# Side-chain replacements in a minibinder against class I hydrophobin 7

A phenylalanine in a loop was the only aromatic residue at the site examined on class I hydrophobin 7 from Pleurotus ostreatus. The site also included two strand leucines, several polar residues and a helix bearing both aliphatic and charged side chains.

Target sequence: SPLQVRTSDKCNTGTVHCCNSMKKSDSADISKIASLLQLDVKGVVGDVGLQCSPLVSLVGGGSKCSGQTVCCDQTKFNGLVNIGCSPINVGL

Starting minibinder, 71 residues: LTKLEKKYLRKLKDAGSFMSLMIIFVDILVVGSRSEKKYLFKEFRKEFKKKRPKDYNKAKDFFKEEYLEMQ

Co-folded model of the target and the binder:
Amino acid sequence: SPLQVRTSDKCNTGTVHCCNSMKKSDSADISKIASLLQLDVKGVVGDVGLQCSPLVSLVGGGSKCSGQTVCCDQTKFNGLVNIGCSPINVGL
Amino acid sequence: LTKLEKKYLRKLKDAGSFMSLMIIFVDILVVGSRSEKKYLFKEFRKEFKKKRPKDYNKAKDFFKEEYLEMQ
Repeated sequence: SPLQVRTSDKCNTGTVHCCNSMKKSDSADISKIASLLQLDVKGVVGDVGLQCSPLVSLVGGGSKCSGQTVCCDQTKFNGLVNIGCSPINVGL
Repeated sequence: LTKLEKKYLRKLKDAGSFMSLMIIFVDILVVGSRSEKKYLFKEFRKEFKKKRPKDYNKAKDFFKEEYLEMQ
């Protein structure tokens, strides 16, 4: 497997996304979003990514993300809200 | 009105779908200042109720609490 080490470095669980913003799951902003969208964020470990794009659409081994590169467990509304996100380093 | 308030007010007036409204809501949360959020969330609730009354009724307790917190 040619990218097994980099796959492990990127995400052990979930999928890789590029998000415009990250908010804590218990923040007032996320509580407002969860209430409006009727999302269950109770007990979710990690942050919530906002306006995310999946990095699977990027070509090559080096990906450029102008926002925050993260691993996320769940994607809602086509990446508008990503749940269970953890920041990752894409270097090395 | 600020340039950002004018931009998102126009986007709110043009939006028709639930997803378009939710994208605008998230944008306001991410980029708005405190005063811009207060104004724009007020206008967002008005447009959401007008355009999506069934969805608004499902979330009415949320909008009631937000209104009280902004006063």

All structures and effects described here were computed, and none was measured experimentally. Each round was compared with the best design so far, called the reference. Residues belong to the binder unless assigned to the target.

## Round 1: F18Y/D27R/F62L

F18Y/D27R/F62L was predicted to improve binding and became the reference. Unlike the start, it adopted a reliable pose. On helix 2, Arg27 hydrogen-bonded to target Gln51 and the target Phe77 backbone while lying against target Leu80, and Tyr18 grazed target Leu36 and Gln38. On helix 4, Leu62 met target Leu36. Arginine offers reach and hydrogen-bond donors that aspartate lacks, but no single replacement could be credited.

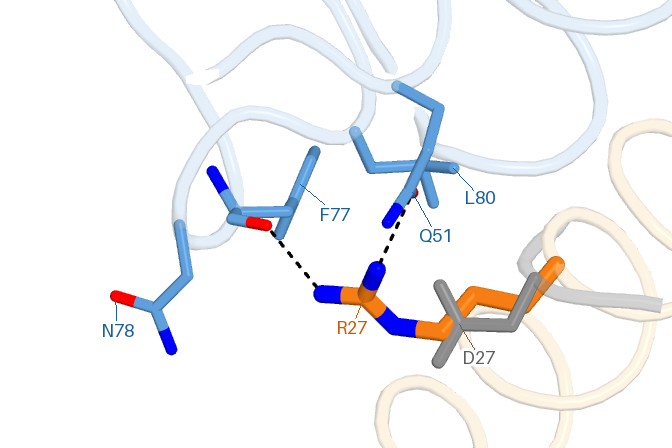
D27R near target Gln51, Phe77 and Leu80, with the old binder laid onto the new pose, the old side chain gray, the new one orange and target residues blue. Throughout, dashed lines are the polar contacts of just the one model drawn; the text counts only contacts that most of the models share.

## Round 2: I23K/A59K/L62E

I23K/A59K/L62E came out far behind in the prediction. Ile23 had rested on target Phe77 and Leu62 on target Leu36, while Ala59 had no stable partner. The variant could not be placed reliably, possibly because charges had entered nonpolar contacts.

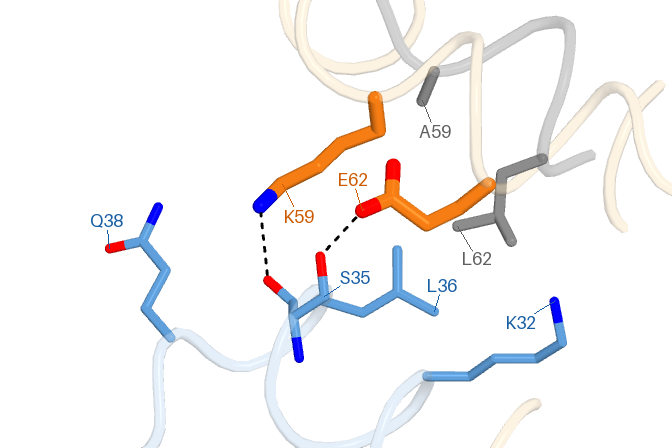
L62E and A59K with target Lys32, Ser35, Leu36 and Gln38.

## Round 3: M19Y/M22Y/F25S

With M19Y/M22Y/F25S, the design was predicted to bind far worse. In the reference, Met19 covered target Leu37 and Phe77, and Met22 and Phe25 shared target Leu36. No trustworthy pose remained. Rigid rings replacing flexible methionines, or the loss of nonpolar surface at position 25, may have spoiled the fit of helix 2.

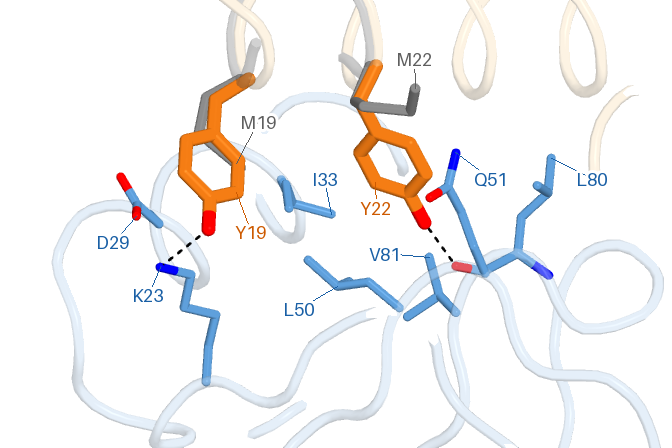
M22Y and M19Y with target residues including Ile33, Leu50 and Leu80, the old binder overlaid on the new pose.

## Round 4: A59K

A59K alone left predicted binding essentially unchanged and was not kept. Neither alanine nor lysine at this helix 4 position engaged the target steadily, which suggested that the loss in round 2 involved the other replacements.

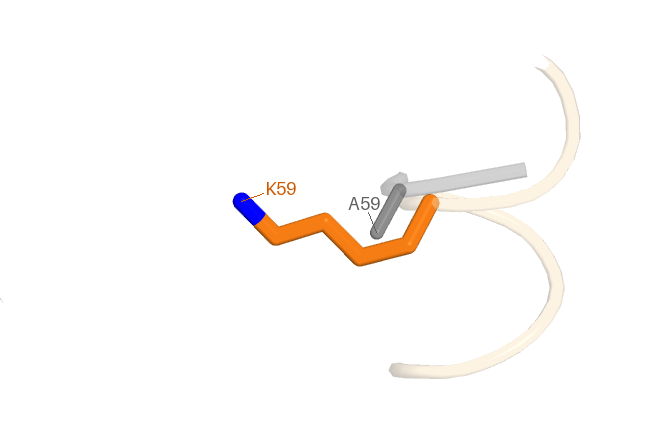
A59K, with no target residue near enough to be drawn.

## Round 5: V26I

V26I underperformed in silico. Val26, on helix 2, sat among target Ile33, Leu36, Leu37 and Leu80. Isoleucine kept all but target Leu36, which Leu62 also released, and new contacts from Tyr18, Arg27 and Val30 did not compensate. One extra carbon may have crowded this hydrophobic pocket.

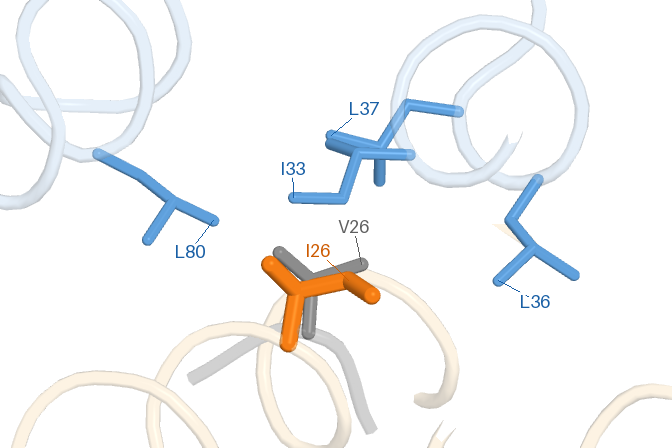
V26I among target Ile33, Leu36, Leu37 and Leu80.

## Round 6: M19R/E66D/E69R

M19R/E66D/E69R came out level in the prediction, so the reference stood. Arg19 traded methionine's nonpolar contacts for hydrogen bonds to target Gln38 and the target Leu37 backbone. Asp66 preserved the salt bridge to target Lys32. Arg69 paired with target Asp29 but lay near the like-charged target Lys32, and Arg27 lost its hydrogen bond to target Gln51. Gains and losses may have cancelled.

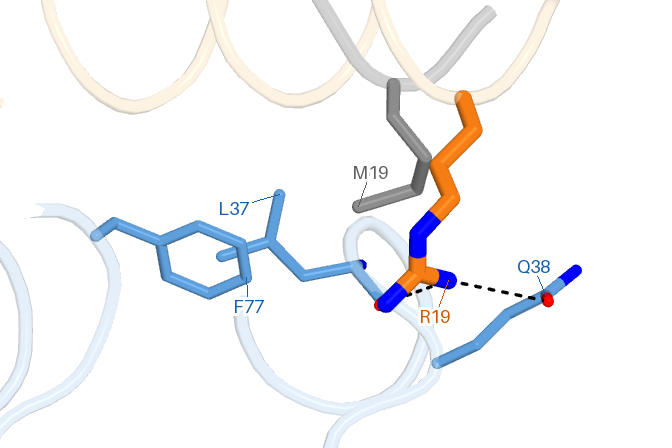
M19R beside target Leu37, Gln38 and Phe77.

## Round 7: I23D

I23D made little difference in silico and was set aside. Isoleucine had leaned on target Phe77, whereas aspartate only skimmed target Leu37, Phe77 and Leu80. Some contacts with target Gln51 and Leu36 also disappeared, while the Leu62 backbone gained a hydrogen bond to target Lys32. These changes did not readily explain the tolerance.

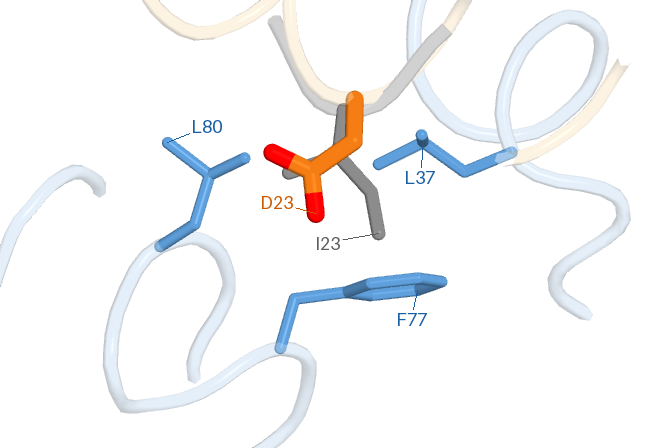
I23D with target Leu37, Phe77 and Leu80.

## Round 8: V26F

V26F was predicted to impair binding severely. Valine had fitted between the target helix and target Leu80, but phenylalanine yielded no dependable pose. Together with V26I, this suggested a size limit that hydrophobicity could not overcome.

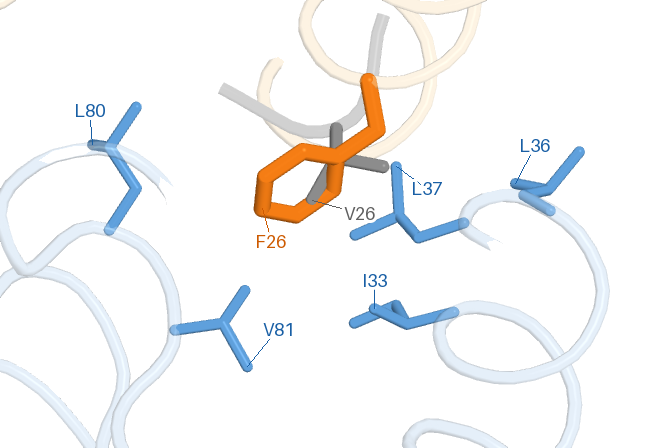
V26F with target Ile33, Leu36, Leu37 and Leu80.

## Round 9: V30I

V30I probably underperformed in silico. Val30, on helix 2, touched target Leu50. Isoleucine additionally reached target Leu80 and Asn20, hydrogen-bonding to the latter through its own backbone. However, Arg27 lost its bond to the target Phe77 backbone, which may have outweighed these additions.

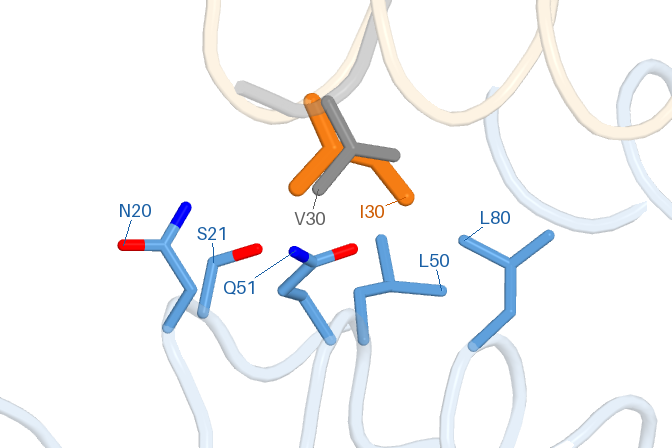
V30I near target Asn20, Leu50 and Leu80.

## Round 10: Y18S

The prediction put Y18S behind, though with some doubt. Tyrosine had brushed target Leu36 and Gln38, and the shorter serine found no lasting partner. Met19 also left target Phe77, although Ile23 gained target Leu37. The ring may have helped to seat neighbouring side chains.

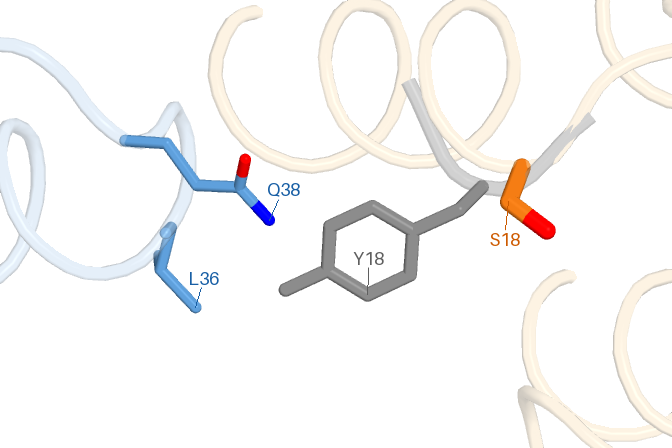
Y18S beside target Leu36 and Gln38.

## Round 11: E66L

E66L was predicted to bind far better and became the reference. Glu66, on helix 4, had formed a salt bridge with target Lys32. Leucine gave this up but stayed against the lysine and reached target Ile33. Phe63 settled on target Leu36 as Val26 left it, and Glu65 and Glu69 closed on target Lys32. Lysine has a long hydrocarbon stem, and covering it along with the adjacent isoleucine was plausibly worth more than the charge pair.

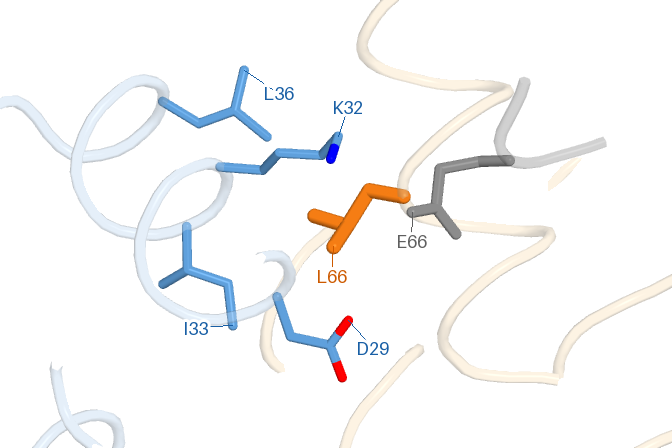
E66L with target Asp29, Lys32, Ile33 and Leu36, the old binder overlaid on the new pose.

## Round 12: Y18F/L62M/E69N

Y18F/L62M/E69N underperformed the new reference in silico. Phe18 retained only a glancing contact with target Leu36, and Met62, like leucine, lay against target Lys32 and Leu36. Asn69 removed a like-charge approach to target Asp29 but also glutamate's salt bridge to target Lys32. That lost bridge was a possible cause, though it was not isolated.

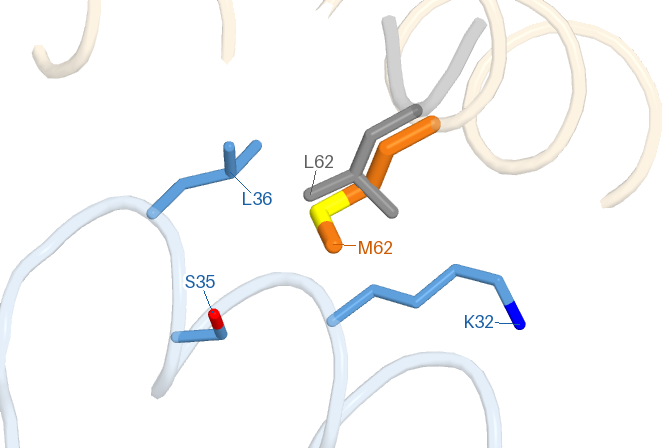
L62M with target Lys32, Ser35 and Leu36.

## Round 13: M22L/L62T/L66Q

Much worse binding was predicted for M22L/L62T/L66Q. Between them, Met22, Leu62 and Leu66 had covered target Lys32, Ile33 and Leu36, and the variant had no well-defined pose. Polar threonine and glutamine may have suited this largely nonpolar face poorly, although M22L could have contributed.

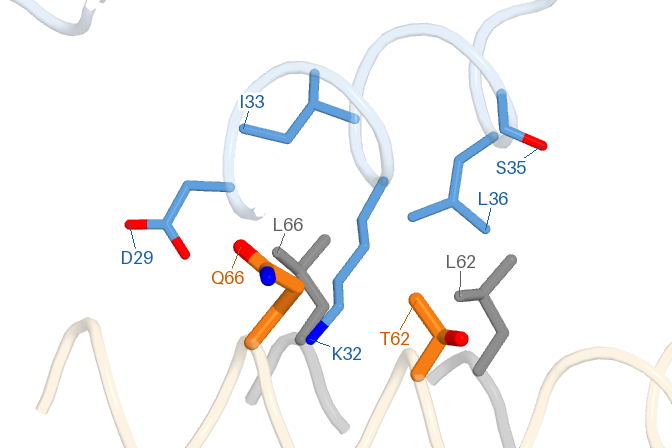
L66Q and L62T near target Lys32, Ile33 and Leu36.

## Round 14: E69D

E69D roughly matched the reference in silico and was not adopted. The shorter aspartate no longer lay along target Lys32 but kept the salt bridge, and it remained near target Asp29. Glu65 gained its own bridge to that lysine. Charge appeared to matter more than length at this helix 4 position.

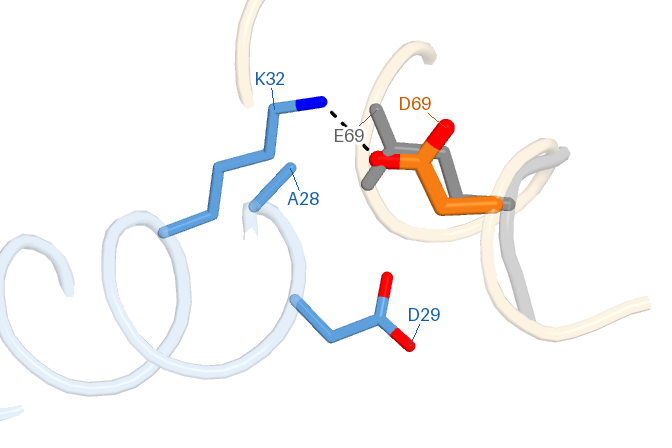
E69D with target Ala28, Asp29 and Lys32.

## Round 15: M19T/V26E/L66E

M19T/V26E/L66E fell far behind in the prediction, with no credible pose. It shortened the side chain spanning target Leu37, Gln38 and Phe77, reversed the favorable E66L, and put an acid where valine had met target Ile33, Leu37 and Leu80. Burying an unpaired charge is generally costly, but the effects could not be separated.

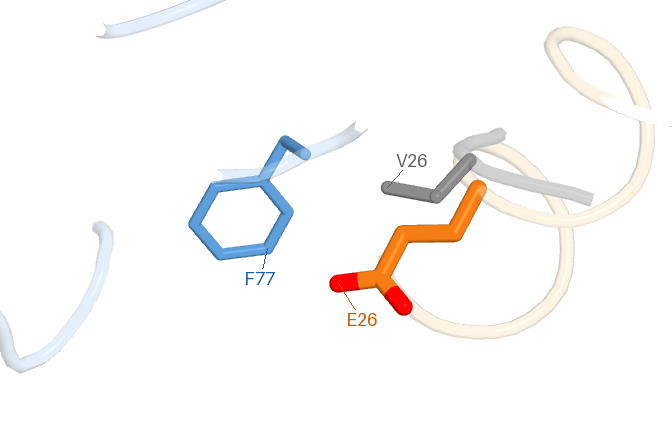
V26E with target Phe77, the old binder overlaid on the new pose.

## Round 16: I23K

On its own, I23K was predicted to impair binding. Lysine still rested on target Phe77 and Val30 gained target Asn20, so the contacts did not explain the decline. Because aspartate had been tolerated in an earlier reference, a simple need for hydrophobicity seemed unlikely.

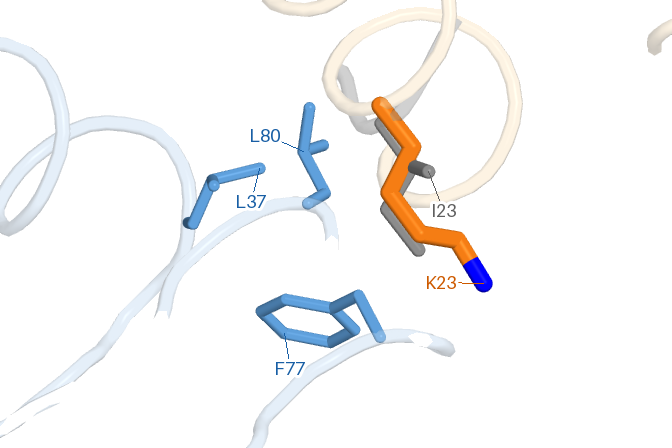
I23K with target Leu37, Phe77 and Leu80.

## Round 17: F63A

F63A outperformed the reference in silico and was carried forward. Phe63, on helix 4, had pressed on target Leu36, which alanine scarcely reached. Tyr18 gained a hydrogen bond to the target Leu36 backbone and Met22 met target Leu37, while Phe25 left target Leu36 and Met70 left target Ile33. Removing the ring may have let helix 2 settle more favorably.

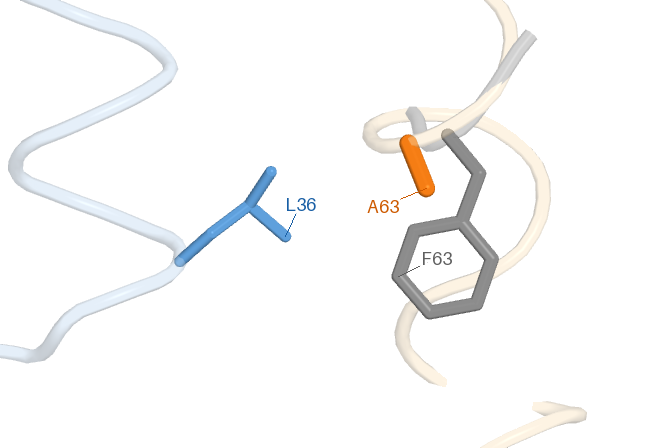
F63A beside target Leu36.

## Round 18: L66Y

L66Y came out behind in the prediction by a wide margin. Leucine had nestled among target Asp29, Lys32, Ile33 and Leu36. In a shifted pose, tyrosine instead met target Ser31, Ala34 and Ser35 and hydrogen-bonded to the target Leu39 backbone. New contacts formed elsewhere, but Met19 lost target Leu37 and Gln38, and Ile23 lost target Phe77. The ring was presumably too bulky for leucine's place.

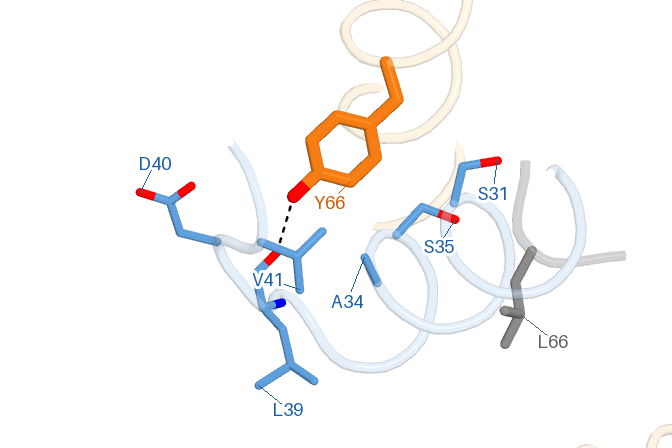
L66Y with target Ser31, Ala34, Ser35 and Leu39, the old binder overlaid on the new pose.

## F18Y/D27R/F62L/F63A/E66L and the target's preferences

The best design overall came from round 17. It had a confidently modelled interface and was predicted to bind far better than the start.

Final sequence: LTKLEKKYLRKLKDAGSYMSLMIIFVRILVVGSRSEKKYLFKEFRKEFKKKRPKDYNKAKDLAKELYLEMQ

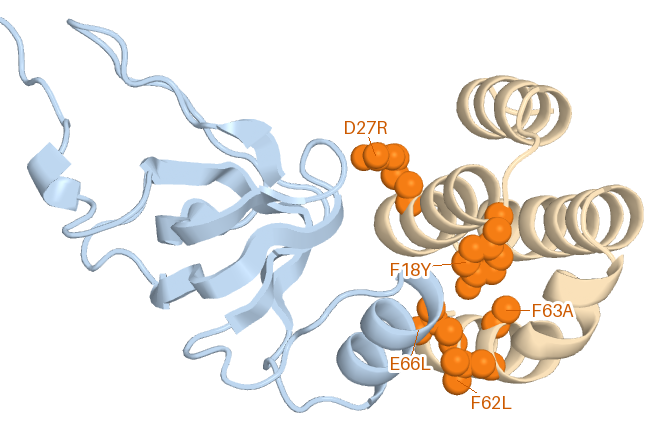
The whole final complex, with the target pale blue, the binder pale orange and side chains differing from the start as orange spheres.

The predictions favored closely sized aliphatic side chains over target Ile33, Leu36, Leu37 and Leu80 and along target Lys32. The clearest preferences were valine at binder position 26, leucine at 66 and alanine over phenylalanine at 63. Met19, Met22 and Leu62 extended this nonpolar surface, although they were varied only in combinations, while Ile23 and Val30 covered target Phe77 and Leu50, respectively.

Around this core, the favored designs offered polar partners: Arg27 for target Gln51 and the target Phe77 backbone, Tyr18 for the target Leu36 backbone, and an acid at 69 for target Lys32. The predictions disfavored enlarging Val26, tyrosine or glutamate at 66, lysine at 23 and, less certainly, isoleucine at 30 or serine at 18. Combinations that made several of the nonpolar contact positions polar at once also fared poorly in silico.